Side-chain edits in an antibody Fv against a Mesorhizobium multi-ubiquitin domain-containing protein

The target was a multi-ubiquitin domain-containing protein from Mesorhizobium, modeled with this sequence: MGVSERPKRTVVINGQAFEVAVAHLSQLQIRTLANLSPEDDLILEVSGGADRVLAPDERIELSSDVTHVFSRPQTSFG

The starting Fv, numbered sequentially along each chain, was: VH: QVQLQESGPGLVKPSQTLSLTCSFSGFSDLAFIYGIGWIRQPSGKGLEWLAYISSKGETKYNPSLKSRLTISKDTSKNQVSLKITSVTAADTAVYFCARSLQMIYDYWGQGTLVTVSS VL: DIQMTQSTSSLSASVGDRVTITCRASQRIDSWLAWYQQKPGKAVKLLIYYARSLESGVPSRFSGSGSGTDYTLTISSLQQEDFATYFCQQADELPPTFGQGTKLEIK

Folding the sequences together gives this model.
């Protein structure tokens, strides 16, 4: 048997965990997984720093560590 | 690598049923979030969405054609089929299948021309 | 159904030009908008989703903007390979609907 599975990675979106076997997720994929609005910002939690708003075309890289993403309504400035 | 390919009869007589097949591959590790839709383009006209089927088999149809449309999937073959009953010349078009995320179509087949001859 | 209107059916431009294509929805679609490129003999290509998010592999000279009912696709410096027909599509409610298309032609 020659087929090996890709490593599974965990992304937590608005507190809900998803296990996926991909190294990257596009915003279209993230919003589809968690059924999110395009009008919300996606926020990447950064260990030991300020959380970061994803740019519109930005993909997230998944690692063996759990990745945490939140969505929230866009700020009044944007 | 994501690929979609339409297969159809080329020529269909009026009043008959048009059957189309979409064969797809390369959805890989996220296959469960994708659906397949059918979109057609009559010559010299715009694009018209026809139907959609989710990875779990949930179906949606364009209300303007709903009574004539049936979309189904064969999970064992990575194939989706569309049937259109009682065809007329108005059903002459290029038919595309495409992969769907939230009704946004990120990969499309090349299209297959179907002509309804009278 | 939500009607999508591309007021310009044909647009002439030269290589290097900045080109803007517009799309209007008959009701608010709140950034549930995609832009597609269609060339004869080739598969339709997704360029922009969610009004402003660039699809992977699409050149950065393409950008999208707009909100509510009014949306715009911009090509910042037109290249030879960009001559094609461009469609907008709303994904806010069923059925998804497309604009009539804007054919971008060489001047």
């Amino acid at each position: 048997m020659g087929v090996s599975e890709r490593p599974k990675r965990t992304v937590v979106i608005n507190g809900q965990a998803f296990e996926v076997a991909v190294a990257h997720l596009s915003q279209l994929q993230i919003r589809t997984l968690a059924n999110l609005s395009p009008e919300d910002d996606l926020i990447l939690e950064v260990s030991g720093g300020a959380d970061r708003v994803l740019a519109p075309d930005e993909r997230i890289e998944l690692s063996s560590d759990v990745t945490h993403v939140f969505s929230r309504p866009q700020t009044s400035f944007g | 690598q994501v690929q979609l390919q339409e297969s159809g009869p080329g020529l269909v007589k009026p009043s008959q049923t048009l059957s189309l097949t979409c064969s797809f591959s390369g959805f890989s590790d996220l296959a469960f979030i994708y659906g397949i839709g059918w979109i057609r383009q009559p010559s010299g006209k715009g694009l018209e969405w026809l139907a959609y089927i989710s990875s779990k088999g949930e179906t949606k149809y364009n209300p303007s054609l709903k009574s004539r449309l049936t979309i189904s999937k064969d999970t064992s073959k990575n194939q989706v089929s569309l049937k259109i009953t009682s065809v007329t010349a108005a059903d002459t078009a290029v038919y595309f299948c495409a992969r769907s995320l939230q009704m946004i179509y990120d990969y499309w087949g090349q299209g297959t021309l179907v002509t309804v001859s009278s | 159904d939500i009607q999508m209107t591309q007021s310009t059916s044909s647009l002439s431009a030269s290589v290097g030009d900045r080109v803007t294509i517009t799309c209007r929805a008959s009701q608010r679609i709140d950034s549930w908008l995609a832009w597609y490129q269609q060339k004869p003999g080739k598969a339709v290509k997704l360029l922009i989703y969610y009004a402003r998010s660039l699809e992977s592999g699409v050149p950065s000279r393409f950008s999208g903007s707009g909100s509510g009912t009014d949306y715009t696709l911009t090509i910042s410096s037109l290249q030879q390979e960009d001559f094609a027909t461009y469609f907008c599509q709303q994904a806010d409610e069923l059925p998804p609907t497309f604009g009539q298309g804007t054919k971008l032609e060489i001047k």

All structures and effects on binding were computed, and none was tested by experiment.

The first design, VL D30W, was predicted to bind more weakly than the starting Fv. The original aspartate in CDR-L1 lay against target E39. With tryptophan there, the complex could not be modeled reliably, so the contacts offered no explanation.

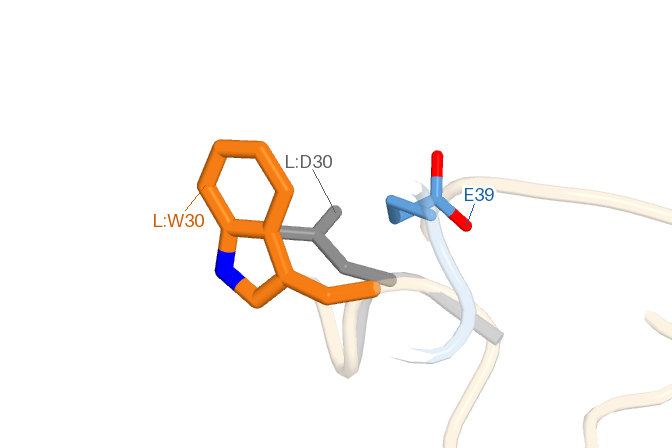
VL D30W laid onto the earlier pose near target E39, with the old side chain gray, the new one orange and the target blue. In every panel, a dashed line is a polar contact in that particular model; a bond that most other predictions lack is treated as absent in the text.

VL D30K scored above the starting Fv and became the best design so far. Lysine rested against target E39 as aspartate had, and VH Q102 gained packing against target R31. Replacing a negative charge with a positive one beside a glutamate probably accounted for the gain.

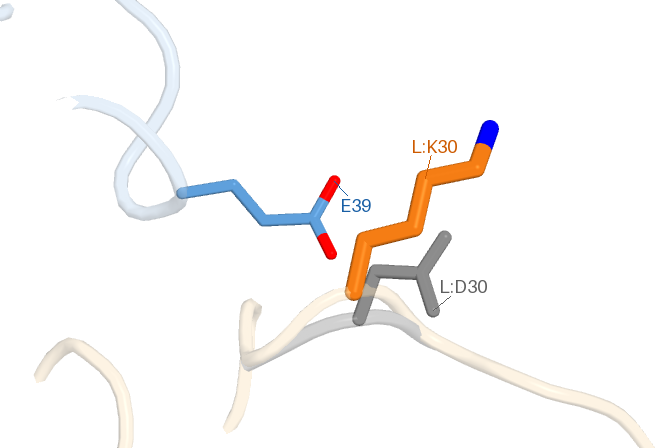
VL D30K beside target E39.

With VL K30 carried forward, VH F32R was computed to be unfavorable. The CDR-H1 phenylalanine had packed against target L33, which arginine only grazed, and VH Q102 lost its packing on target R31. A positive side chain may have been poorly suited to this nonpolar patch.

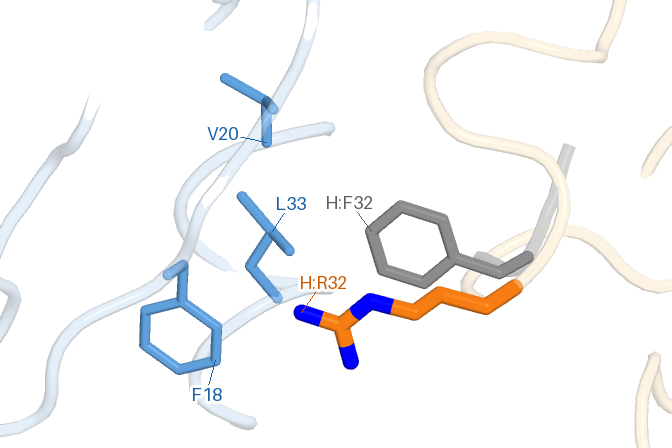
VH F32R with target F18, V20 and L33.

Together, VH S28N, D29E and I33D were expected to hurt binding. VH position 28 made no steady contact before or after. VH E29 lost the aspartate's salt bridge to target R6 and scarcely reached target V22, while VH D33 gave up the isoleucine's packing on target Q29 and L33. VH L30 also left target V20, V22 and Q29, although VH F32 gained contact with target L25 and Q29. CDR-H1 appeared to have loosened, but no single edit could be blamed.

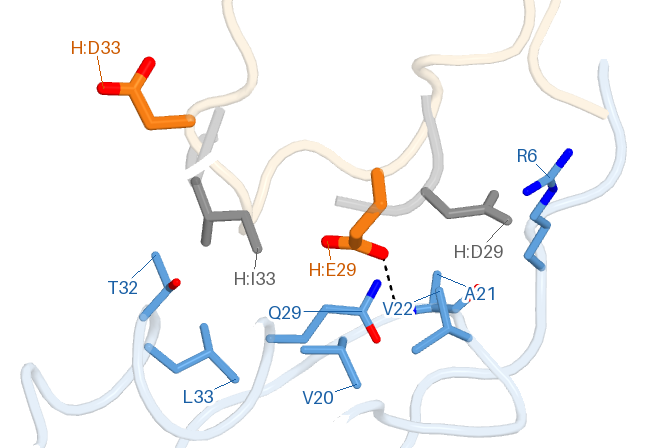
VH D29E and I33D with target R6, V22, Q29, L33 and their neighbors.

VH I104V scored below the best design so far. Both side chains in this CDR-H3 position touched target L28, but after the edit VL R52 no longer met target P56. Valine is one carbon smaller and may have filled the space beside the leucine less well.

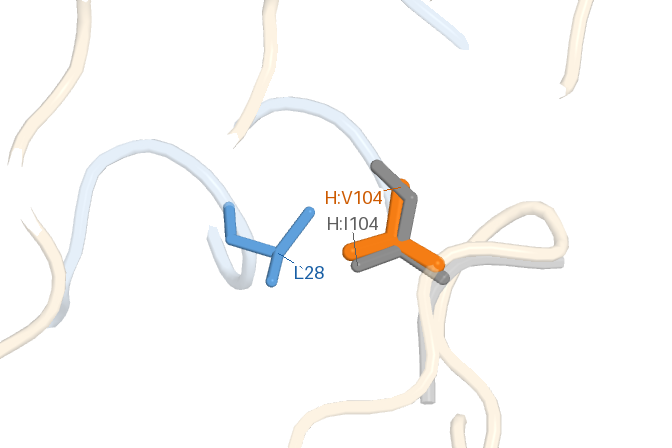
VH I104V beside target L28.

The design with VH L101H was expected to be a much weaker binder. The CDR-H3 leucine had sat against L28 and T32 on a target helix, whereas the histidine variant had no dependable placement. A polar, flat ring was plausibly a poor substitute for aliphatic packing there.

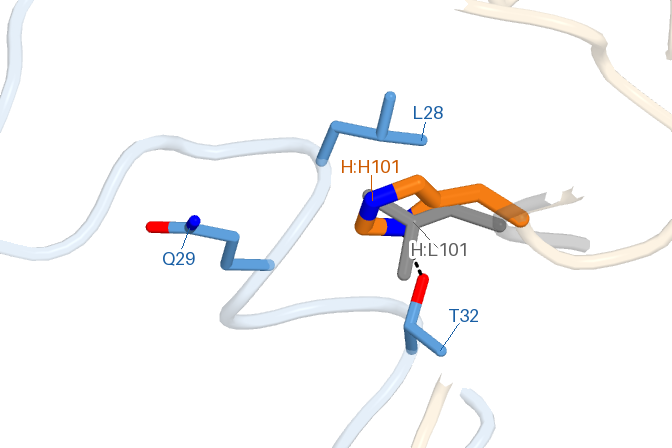
VH L101H with target L28, Q29 and T32.

The pair VL W32K and R52H was computed to be unfavorable. Lysine kept the tryptophan's contact with target P38, but histidine only brushed target P56, where arginine had packed. VH Q102 also lost its hydrogen bonds to the backbone of target R31 and L36, and its packing on R31. The effect thus reached CDR-H3, though either edit could have caused it.

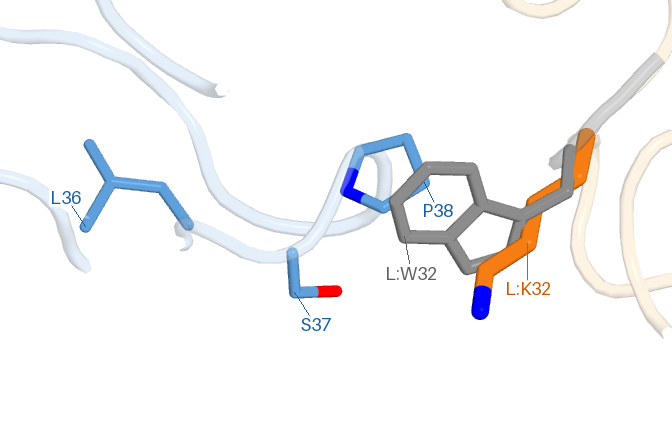
VL W32K with target L36, S37 and P38.

The design carrying VL Y49I, a framework edit, was predicted to bind more weakly. Isoleucine still touched target L28, as tyrosine had, but the contact between VL R52 and target P56 disappeared. Hydrophobicity alone seemed insufficient, and the tyrosine's shape may have helped to position the adjoining CDR-L2.

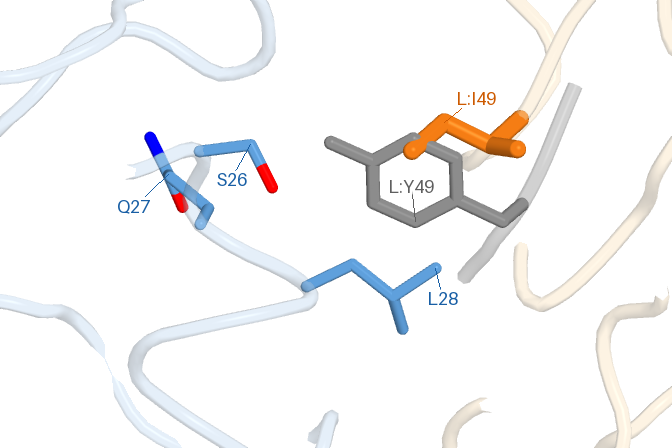
VL Y49I with target S26, Q27 and L28.

VH S28E with F32D scored about level with the best design so far, and the pair was not kept. VH position 28 still had no steady partner, and the new aspartate gave up the phenylalanine's packing on target L33. That aromatic contact therefore looked dispensable, unless the glutamate had compensated for its loss.

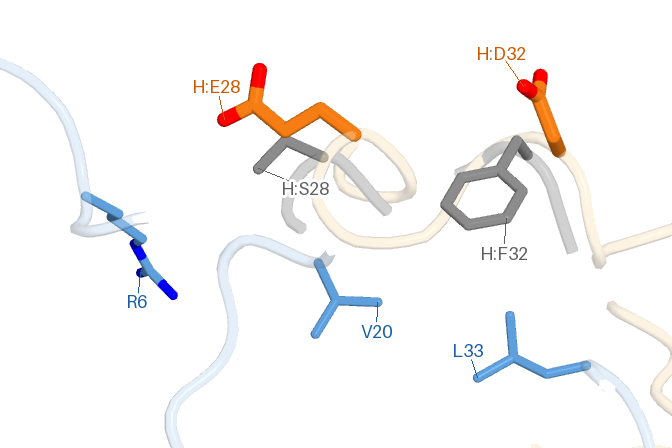
VH S28E and F32D with target R6, V20 and L33.

Combining VH F32V with VL Y49T and Y50F was expected to hurt. Valine lost steady contact with target L33, and threonine hardly reached target L28, while phenylalanine preserved the tyrosine's packing on target L28, R31 and P38. VL S56 gained contact with target R59, but VH I33 left target Q29, and VH Q102 lost both its hydrogen bond and its packing at target R31. The cost could not be divided among the edits.

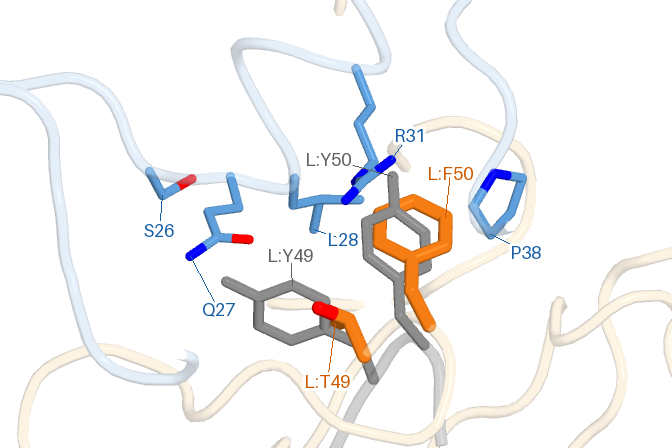
VL Y49T and Y50F with target S26, Q27, L28, R31 and P38.

VL K30D with L94I scored below the best design so far. The restored aspartate put a negative charge close to target E39, and VH Q102 again lost its hold on target R31. VL position 94, in CDR-L3, made no lasting contact as either residue. Charge repulsion was the likelier cause, in keeping with the earlier result for VL D30K alone.

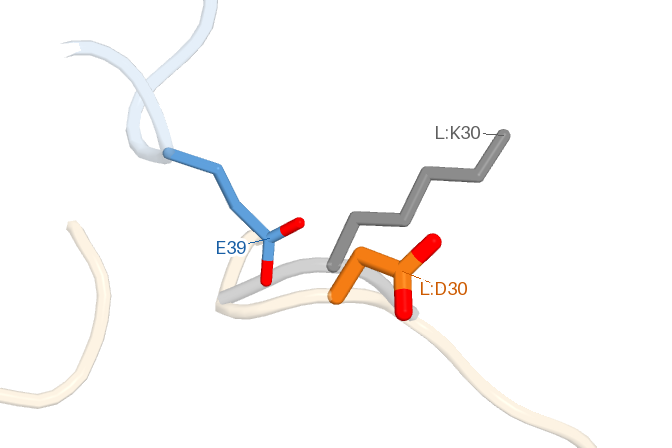
VL K30D beside target E39.

VL Y49W was computed to be unfavorable. The larger ring reached target Q27 and R31 as well as L28, but the Fv shifted on the target. VH Q102 lost its hydrogen bond and packing at target R31, and VL K30 parted from target E39. The added bulk apparently gained local contact at the expense of the wider fit.

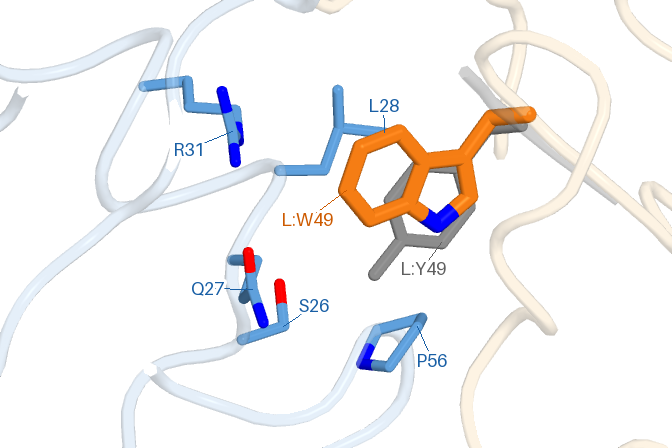
VL Y49W with target S26, Q27, L28, R31 and P56.

With VL K30F and W32F, the Fv was predicted to bind far more weakly. The lysine and tryptophan had lain against target E39 and P38, respectively, and no trustworthy arrangement emerged for their replacements. Losing the positive charge may have contributed, but there were no reliable new contacts to show this.

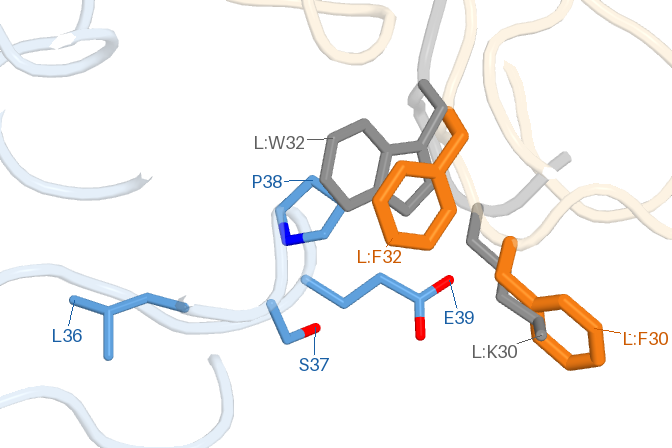
VL K30F and W32F with target L36, S37, P38 and E39.

VH L101V with VL W32L scored far below the best design so far. Valine still touched target L28 and T32, and the new leucine still touched target P38. However, VH Q102 lost its packing on target R31 and its hydrogen bond to the backbone of target L36, and VL R52 left target P56. One or both of the smaller side chains may have failed to support these surrounding contacts.

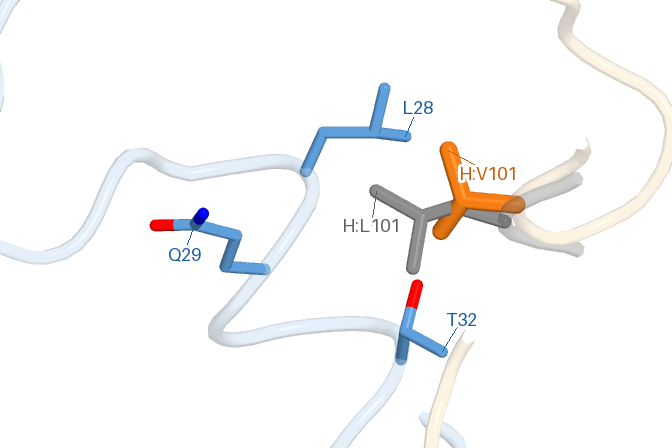
VH L101V with target L28, Q29 and T32.

The design with VH Y105F and VL L54R was predicted to bind more tightly and became the best design so far. In CDR-L2, leucine had only skimmed target D57, whereas arginine packed against it, formed a salt bridge and added a hydrogen bond through its own backbone. VH position 105 had no steady contact in either form. The new charge pair offered a plausible explanation, although neither edit was tested alone.

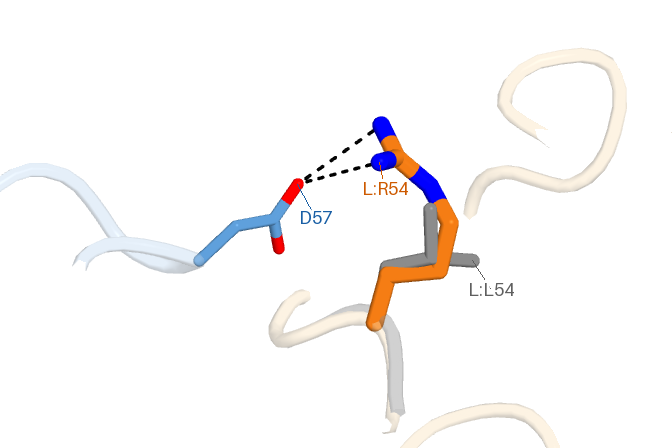
VL L54R beside target D57.

VH F32D with VL R54L and D92K was expected to give a still stronger binder, and all three edits were carried forward. The return to leucine removed the arginine's bonds to target D57, the aspartate gave up packing on target L33, and VL position 92 made no steady contact before or after. The only new contact was between VH L101 and target Q29, so the contacts explained the gain poorly. Longer-range electrostatics may have played a part.

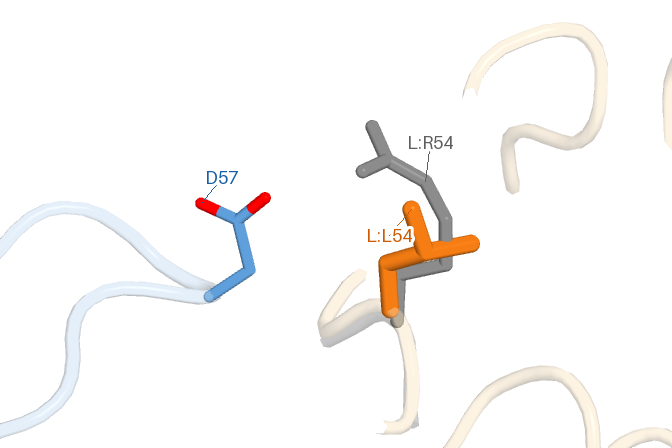
VL R54L beside target D57.

VH L101K with VL R52S was computed to be strongly unfavorable. The leucine had covered target L28, Q29 and T32, and the arginine had leaned on target P56. The edited Fv could not be placed with any certainty. Burying a charge against the helix would probably be costly, although a contribution from the serine could not be excluded.

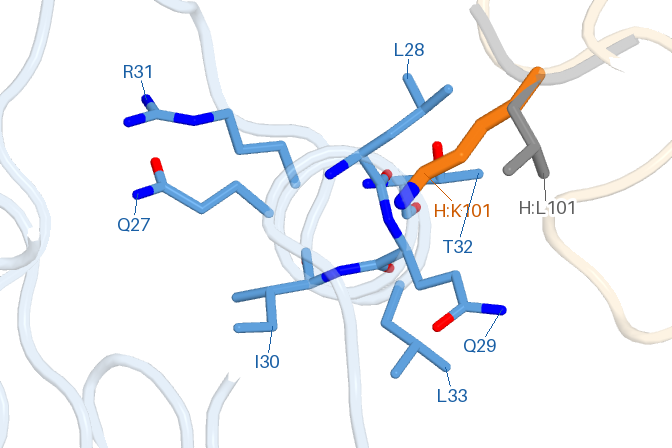
VH L101K laid onto the earlier pose, with target residues Q27 through L33.

VH D29R with VL L54Y scored below the best design so far. Arginine kept contact with target A21 but replaced the salt bridge to target R6 with a close pairing of positive charges. Tyrosine packed against target D57 more fully than leucine had. Any benefit from that contact was probably outweighed by the charge reversal.

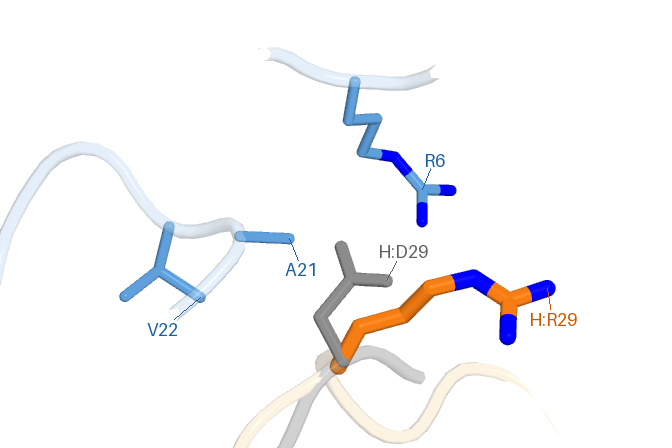
VH D29R with target R6, A21 and V22.

The best design overall carried VH F32D and Y105F with VL D30K and D92K. It was predicted to bind far more tightly than the starting Fv, and its confidently modeled interface included a salt bridge between VL K30 and target E39.

Its sequence was: VH: QVQLQESGPGLVKPSQTLSLTCSFSGFSDLADIYGIGWIRQPSGKGLEWLAYISSKGETKYNPSLKSRLTISKDTSKNQVSLKITSVTAADTAVYFCARSLQMIFDYWGQGTLVTVSS VL: DIQMTQSTSSLSASVGDRVTITCRASQRIKSWLAWYQQKPGKAVKLLIYYARSLESGVPSRFSGSGSGTDYTLTISSLQQEDFATYFCQQAKELPPTFGQGTKLEIK

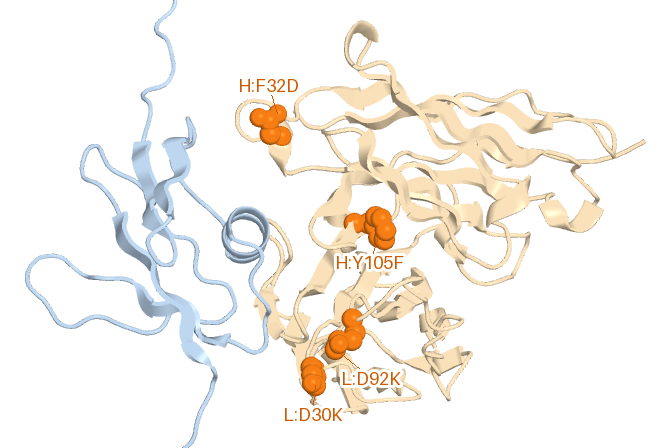
The whole complex, with the target pale blue, the Fv pale orange, and VH F32D, VH Y105F, VL D30K and VL D92K as orange spheres.

Taken together, the predictions favored closely fitted nonpolar side chains around target L28 and T32: leucine at VH 101, isoleucine at VH 104 and tyrosine at VL 49, alongside the ring of VL Y50. Every design that replaced VH L101 scored far lower, though only histidine was tried alone, and both smaller and larger residues at VL 49 were disfavored. Around this center, VH Q102 hydrogen-bonded to the backbone of target R31 and L36, and VH Y34 to target Q29. VH L30 and I33 covered the patch around target V20, V22 and L33, VL W32 lay against target P38, and VL R52 and S53 held target P56.

At the edges, the predictions favored complementary charges, with lysine at VL 30 facing target E39 and aspartate at VH 29 facing target R6. Neither an aromatic residue at VH 32 nor a salt bridge to target D57 was needed in the best-scoring design. The models argued against like charges beside target R6 or E39, arginine at VH 32, polar or charged residues at VH 101, and changes in bulk that disturbed the hydrogen bonds of VH Q102.